# Fitting a nanobody to a cupin surface

This site poses a problem of mixed chemistry. Charged side chains on the target's strands lie among aromatic and aliphatic ones, with a helix and loops alongside, so a binder must cover greasy patches without stranding polar groups. The target is a cupin type-2 domain-containing protein from Novosphingobium endophyticum, and the binder is a nanobody. All structures here are computed, and the binding outcomes are predictions drawn from them, not measurements.

Target sequence: MPRSDALDFPRGGIQARYIELPKDELLAVYLQQGIPGHDAQGFHRTGTLDLVLLLEGRLRLLLDEGEVVLEPGDVVVQRDTNHAWRAGDDPARCFVVVSRPEDLP

Starting nanobody: EVQLVESGGGLVQAGGSLGLSCSASGLIFPFNTLGWYRQAPGKQREFVARIYSFGRAEYADTVKGRFTISRDNAKNTVYLQMNSLKPEDTAVYYCSSEFNFIYRYWGQGTLVTVSS

Backbone model:
Amino acid sequence: MPRSDALDFPRGGIQARYIELPKDELLAVYLQQGIPGHDAQGFHRTGTLDLVLLLEGRLRLLLDEGEVVLEPGDVVVQRDTNHAWRAGDDPARCFVVVSRPEDLP
Amino acid sequence: EVQLVESGGGLVQAGGSLGLSCSASGLIFPFNTLGWYRQAPGKQREFVARIYSFGRAEYADTVKGRFTISRDNAKNTVYLQMNSLKPEDTAVYYCSSEFNFIYRYWGQGTLVTVSS
Repeated sequence: MPRSDALDFPRGGIQARYIELPKDELLAVYLQQGIPGHDAQGFHRTGTLDLVLLLEGRLRLLLDEGEVVLEPGDVVVQRDTNHAWRAGDDPARCFVVVSRPEDLP
Repeated sequence: EVQLVESGGGLVQAGGSLGLSCSASGLIFPFNTLGWYRQAPGKQREFVARIYSFGRAEYADTVKGRFTISRDNAKNTVYLQMNSLKPEDTAVYYCSSEFNFIYRYWGQGTLVTVSS
């Protein structure tokens, strides 16, 4: 059985990665099947500070209260919020810097 | 449930080649970053290679030019072609899958032994 690890670096560490977020239609299929750590609408928390740069596509960041719309070139700093992503009709591609601070839960 | 099953490990002489494959199930594969890690006896698991959903590959310095990672999304499979193998490449090789930088899944591993 594969094991799921939420993060692959120690607290106090930092990593940079590219990610691609599926279009909404495909995301809905994945959510129906279950994604670890995500609720049925894709909301999740990571215990991290994330700097997210949108490179391609359009991206909605859903929060417990409200949402933010990102266009290519926009940057958002995600401070360990309960959040979900929505790419709309096409996939979105981001560059992400993830920090796992010592003082987050 | 996500499952990763590695195959292709074995014994090979130094200078030789070996191809590893990893079959994945659990359906978020096309958007996952896929990778290979390895662990030699008494050492920590170390990064070998990763390939992003859009095809960009990254390699550890110790394997650049010798190893090639690739993926076939239609077959839910990631591959590691290992050429010019050295005794220090001896390790258990683990396939990995990572969704949105948050969750990483591991296979059970396949042993590669490189004899001098």

Numbering is sequential along each chain, without an antibody scheme. Residues belong to the binder unless marked as the target's. Each round makes swaps in the template, the best design so far, and is judged against it.

## CDR1 and the target helix

Q: What comes of changing leucine 27 to glutamate in CDR1?

A: Predicted affinity holds about steady, so the template stays. Leu27 rests against target Gln33, and glutamate keeps that contact while adding a hydrogen bond. Elsewhere, Tyr105 leaves target Ser4. The new bond may only repay the cost of drawing a charge out of water.

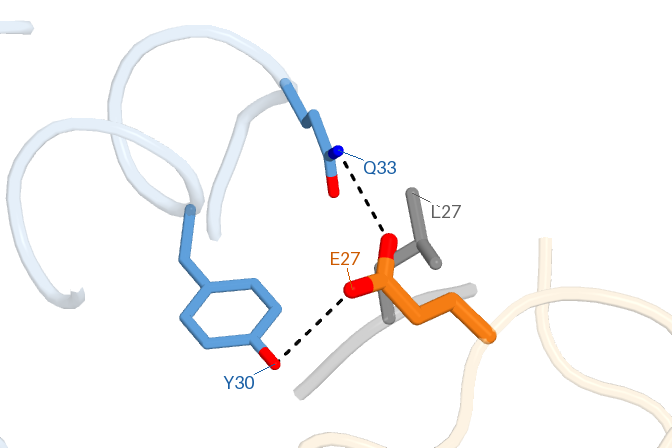
Leucine 27 to glutamate near target Tyr30 and Gln33, with the old side chain gray, the new one orange and target residues blue. In every panel, a dashed line is a polar contact in that particular model; the text follows the consensus of the predictions, so the two can differ.

## CDR3 and its neighbors

Q: How does phenylalanine 101 to leucine fare in CDR3?

A: Predicted affinity increases, and this becomes the template. The ring lay against target Ile19, Val96 and Val98. Leucine keeps target Val98 and meets target Leu7 and Arg17, while Asn100 takes up target Ile19. A smaller, branched side chain may fit this largely greasy patch better. An unfavorable pairing of Arg45 with target Arg3 also disappears, though Phe31 loses some packing.

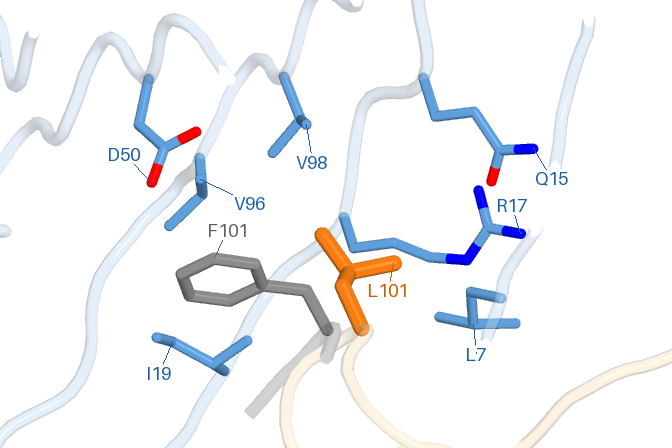
Phenylalanine 101 to leucine among target Leu7, Arg17, Ile19, Val96 and Val98.

Q: What about phenylalanine 54 to leucine in CDR2, with asparagine 100 to serine and tyrosine 103 to asparagine?

A: Predicted affinity decreases sharply, and the model cannot place the binder reliably. In the template, Phe54 covers target Tyr18 and Arg93, Asn100 meets target Ile19, and Tyr103 lies on target Pro36. Shrinking them together may remove too much surface, but no single swap can be blamed.

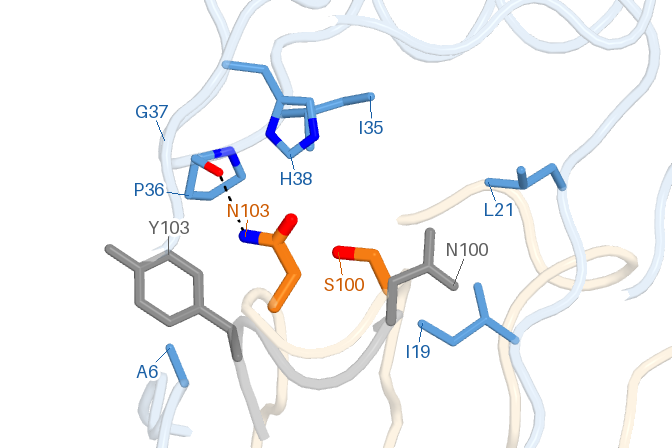
Tyrosine 103 to asparagine and asparagine 100 to serine, near target Ile19, Ile35 and Pro36.

Q: And phenylalanine 99 to asparagine, tyrosine 103 to tryptophan and tyrosine 105 to lysine?

A: The trio decreases predicted affinity and leaves the docking uncertain. The original rings touch target Ile35, Pro36 and Ser4, respectively. Polar asparagine seems a poor partner for isoleucine, although tryptophan's bulk or lysine's charge could equally be responsible.

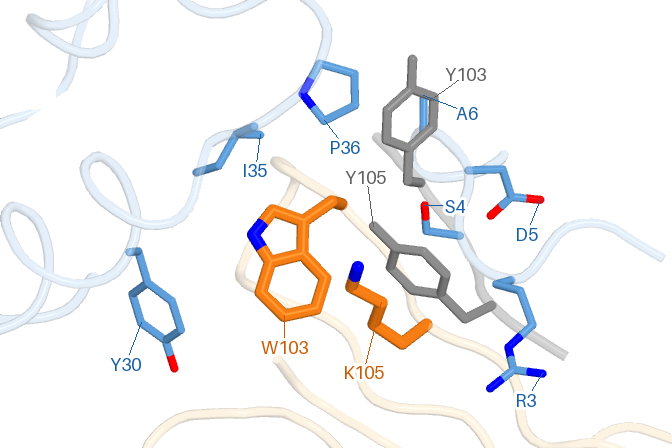
Tyrosine 103 to tryptophan and tyrosine 105 to lysine, near target Ser4, Ile35 and Pro36.

## CDR2 and the target strands

Q: Arg50 sits near a like charge, target Arg17. What follows from arginine 50 to valine?

A: Predicted affinity decreases. Arg50 also packs against that arginine, whereas short valine hardly reaches it. Arg56 gains a hydrogen bond to target Tyr18, but Asn100 loses target Ile19. The lost packing apparently outweighs any relief from repulsion.

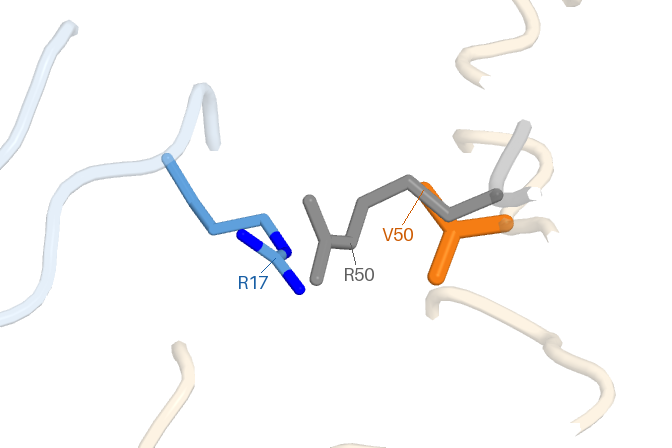
Arginine 50 to valine beside target Arg17.

Q: What happens with tyrosine 52 to phenylalanine?

A: A large decrease in predicted affinity follows, with no dependable binding orientation. Tyr52 lies against target Arg17 and Tyr18. Only its hydroxyl is removed, suggesting that this group matters, though the template's packing contacts do not show why.

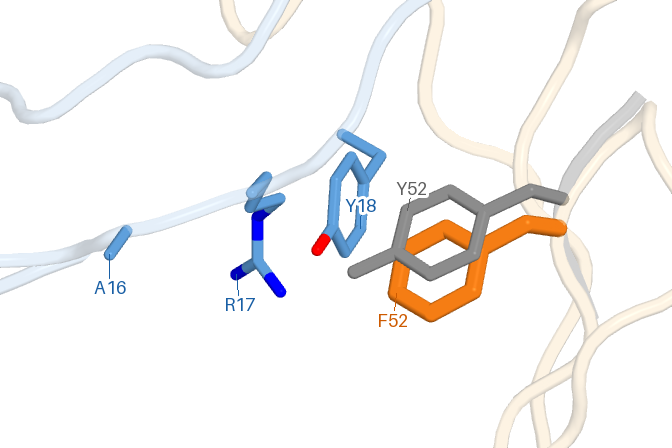
Tyrosine 52 to phenylalanine beside target Arg17 and Tyr18.

## Around the target loops

Q: How do phenylalanine 54 to tryptophan, isoleucine 102 to alanine and arginine 104 to lysine combine?

A: Predicted affinity is essentially unchanged, and none is kept. Trp54 retains target Tyr18 and Arg93 and adds target Glu20. Position 102 only grazes the target either way. Arg104 had a backbone hydrogen bond to target Asp5 and sat near target Arg17, while lysine instead forms a salt bridge with target Asp8. Leu101 trades target Val98 for target Ile19. Gains and losses may cancel.

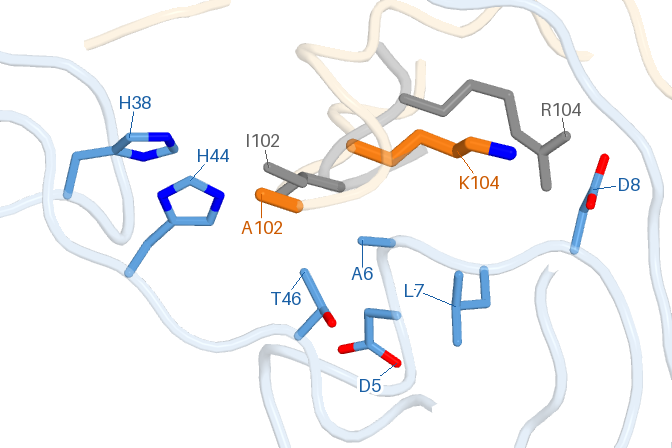
Arginine 104 to lysine and isoleucine 102 to alanine, near target Asp5, Asp8, His38 and His44.

Q: What if isoleucine 102 to alanine is paired with tyrosine 103 to glycine?

A: Predicted affinity increases, and both swaps enter the template. Ile102 made only glancing contacts and Tyr103 rested on target Pro36, which their replacements just brush. The binder shifts, and target Asp8 gains a salt bridge from Arg50 and a hydrogen bond from framework Tyr37, while Phe31 leaves target Tyr30. Trimming the loop plausibly permits this new seating, though neither swap is tested alone.

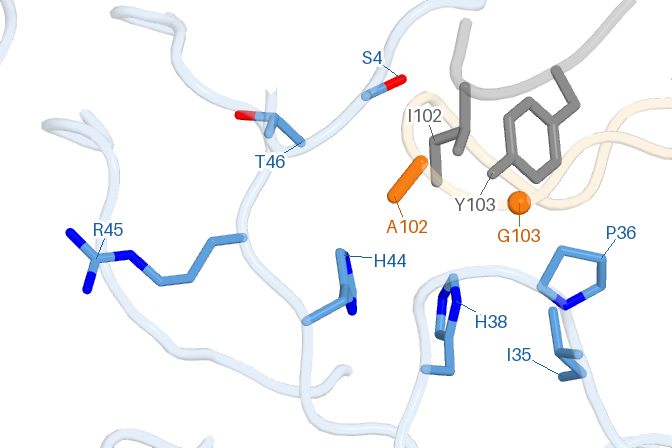
Isoleucine 102 to alanine and tyrosine 103 to glycine, near target Pro36, His38 and His44.

## Along the helix and strands

Q: Does proline 30 to isoleucine in CDR1 make a difference?

A: Predicted affinity barely moves, so proline stays. It has no lasting target contact, and isoleucine only skims target Tyr30. That tyrosine gains hydrogen bonds with Asn32 and the Phe31 backbone but loses packing from Phe29, apparently an even trade.

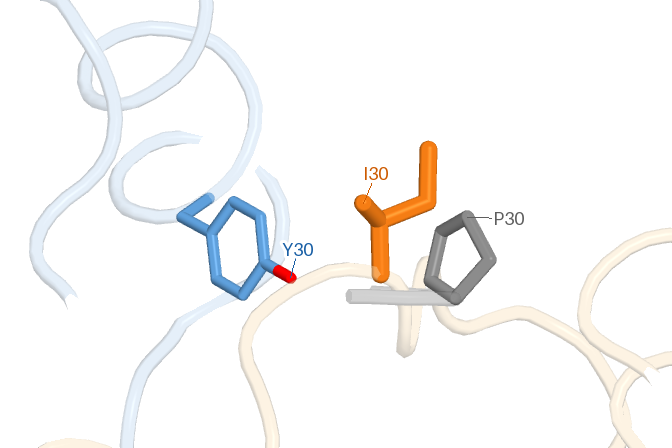
Proline 30 to isoleucine near target Tyr30.

Q: Where do tyrosine 52 to histidine and glycine 103 to leucine lead?

A: Predicted affinity decreases steeply, and no convincing complex emerges. In this template, Tyr52 packs on target Tyr18 and hydrogen-bonds to its backbone. Histidine may be too short to do the same, or leucine may crowd target Pro36, which glycine scarcely touches.

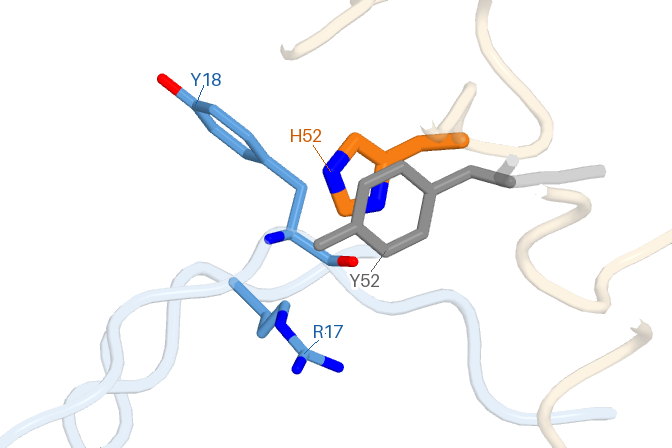
Tyrosine 52 to histidine beside target Arg17 and Tyr18.

Q: And tyrosine 52 to leucine on its own?

A: This swap decreases predicted affinity. Leucine still packs against target Tyr18 but cannot bond to its backbone. Every replacement tried here lacks tyrosine's hydroxyl, which supports a role for it, although that does not explain why phenylalanine cost more in the earlier template.

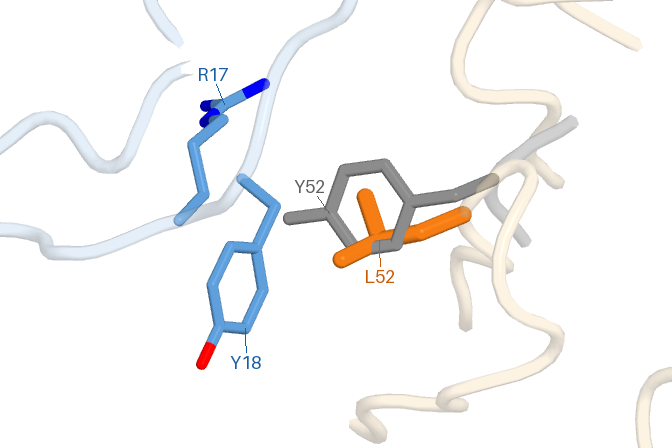
Tyrosine 52 to leucine beside target Arg17 and Tyr18.

Q: What results from isoleucine 28 to serine with serine 53 to arginine?

A: Predicted affinity decreases greatly, and the binder's placement becomes doubtful. The Ile28 backbone hydrogen-bonds to target Tyr30, and Ser53 bonds to target Glu20. Arginine complements glutamate in charge but may be too long for this spot. Losing isoleucine could also unsettle CDR1.

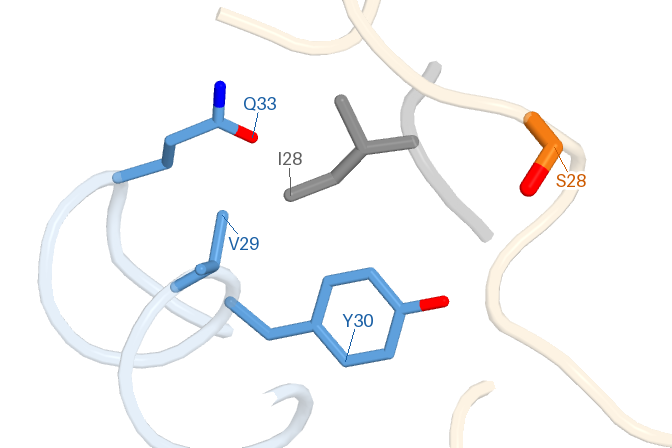
Isoleucine 28 to serine near target Val29, Tyr30 and Gln33.

Q: What is the effect of proline 30 to isoleucine, asparagine 32 to leucine and phenylalanine 99 to leucine?

A: There is a large increase in predicted affinity, and all three join the template. Asn32 had no stable contact, but Leu32 nestles against target Pro22, Leu26 and Tyr30, a good match for a nonpolar side chain. Phe99 touched target Pro22, Leu27, Ile35 and His38, whereas Leu99 settles on target Tyr30 and Ile35.

The binder shifts again. Val2 reaches the target helix and the Thr33 backbone bonds to target Glu20, while Tyr37 releases target Asp8. Ile30 makes no steady contact and was neutral alone, so the leucines probably drive the gain, in unknown shares.

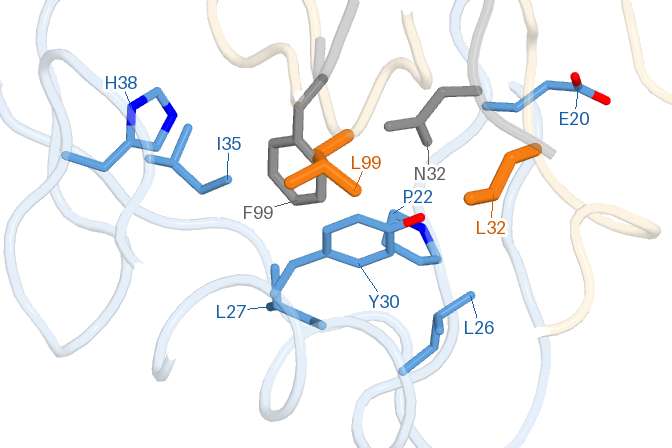
Phenylalanine 99 to leucine and asparagine 32 to leucine, among target Pro22, Leu26, Tyr30 and Ile35.

## Polar contacts across the interface

Q: How does the template take threonine 33 to serine, arginine 50 to aspartate and arginine 104 to tyrosine?

A: Predicted affinity decreases heavily, with no trustworthy docking. Thr33 hydrogen-bonds to target Glu20, Arg104 packs on target Ala6, and Arg50 pairs with target Asp8. Both arginines sit near target Arg17, so replacing them could ease repulsion, but Asp50 would put a negative charge beside target Asp8. That is one possible cause among the three swaps.

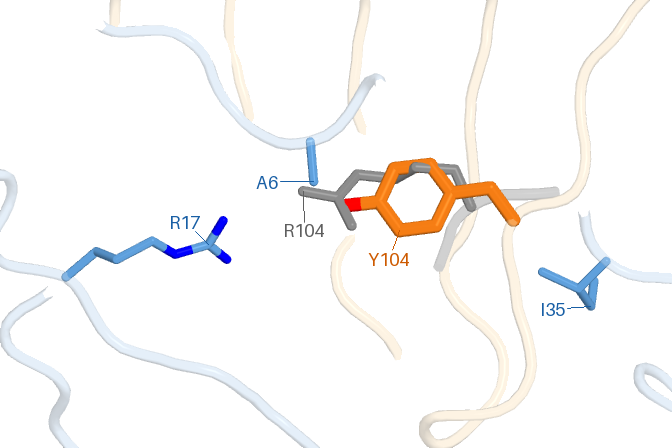
Arginine 104 to tyrosine, laid onto the earlier design's pose, near target Ala6, Arg17 and Ile35.

Q: What about serine 53 to threonine and tyrosine 105 to phenylalanine?

A: Predicted affinity stays roughly level, and the template stands. Threonine preserves serine's hydrogen bonds to target Glu20 and adds packing there. Phe105 remains on target Tyr30 and Gln33 but loses the hydrogen bond to the latter and contact with target Ile35. These conservative swaps appear tolerated as a pair.

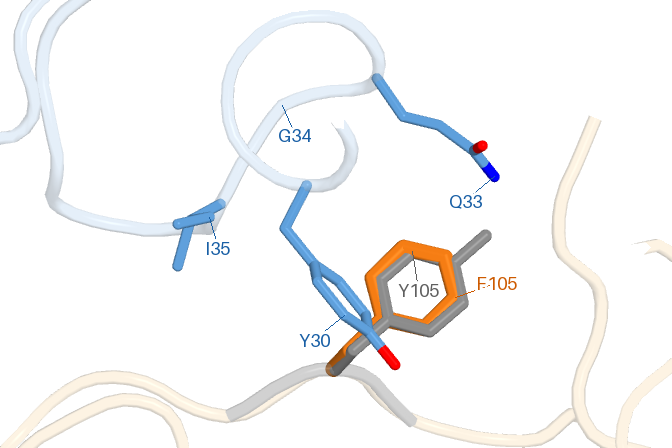
Tyrosine 105 to phenylalanine near target Tyr30, Gln33 and Ile35.

Q: How do isoleucine 30 to glycine, threonine 33 to valine and leucine 34 to methionine fare?

A: Predicted affinity decreases substantially. Positions 30 and 34 have no regular target contact before or after. Valine resembles threonine in shape and packs on target Glu20, but the hydrogen bonds are gone. Val2 loses its hold on the helix and Leu32 leaves target Leu26, despite new CDR1 backbone bonds. Depriving glutamate of a partner is a likely cost, though the other swaps may also reshape the loop.

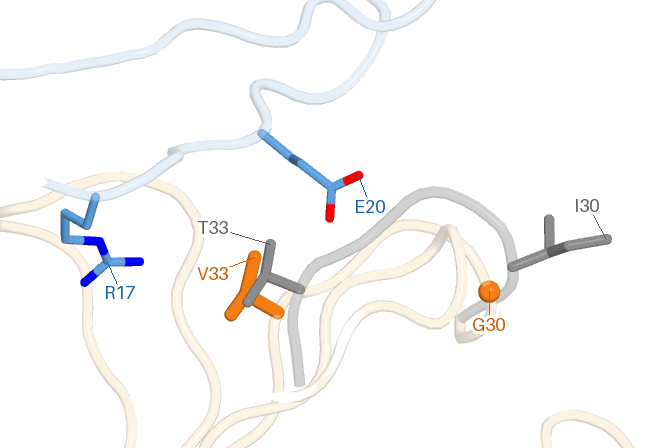
Threonine 33 to valine and isoleucine 30 to glycine, with target Arg17 and Glu20.

## What this target wants

The best design comes from round 13 and carries Ile30, Leu32, Leu99, Leu101, Ala102 and Gly103. Its modelled interface is confident, and its predicted affinity is far above the starting design's.

Final nanobody: EVQLVESGGGLVQAGGSLGLSCSASGLIFIFLTLGWYRQAPGKQREFVARIYSFGRAEYADTVKGRFTISRDNAKNTVYLQMNSLKPEDTAVYYCSSELNLAGRYWGQGTLVTVSS

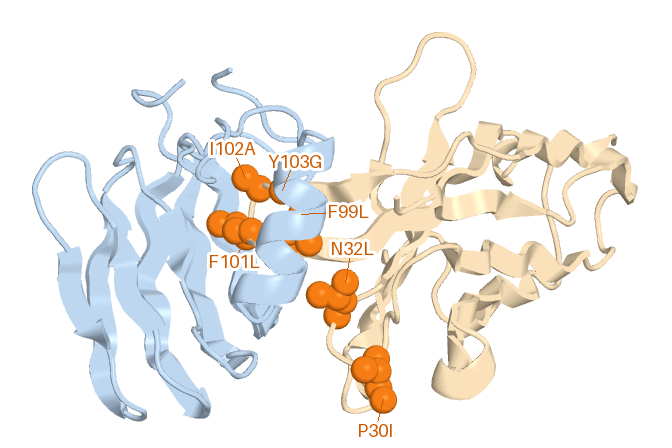
The final complex, with the target pale blue, the binder pale orange and side chains that differ from the start as orange spheres.

The predictions favor leucines on the greasy patches: position 32 against target Pro22, Leu26 and Tyr30, position 99 against target Tyr30 and Ile35, and position 101 against target Ile19 and Val98. They also favor small residues at 102 and 103 together, with aromatic rings retained at 54 and 105.

For the polar groups, they favor Tyr52 at the backbone of target Tyr18, small hydroxyl-bearing side chains at 33 and 53 for target Glu20, and Arg50 for target Asp8. Glu98 pairs with target Arg17, though it is never varied.

The clearest swaps to avoid are replacing Tyr52 and shortening Arg50 to valine merely because a like charge is near. Combined swaps also caution, less firmly, against removing the hydroxyl at 33 or putting bulk at 53 or 103.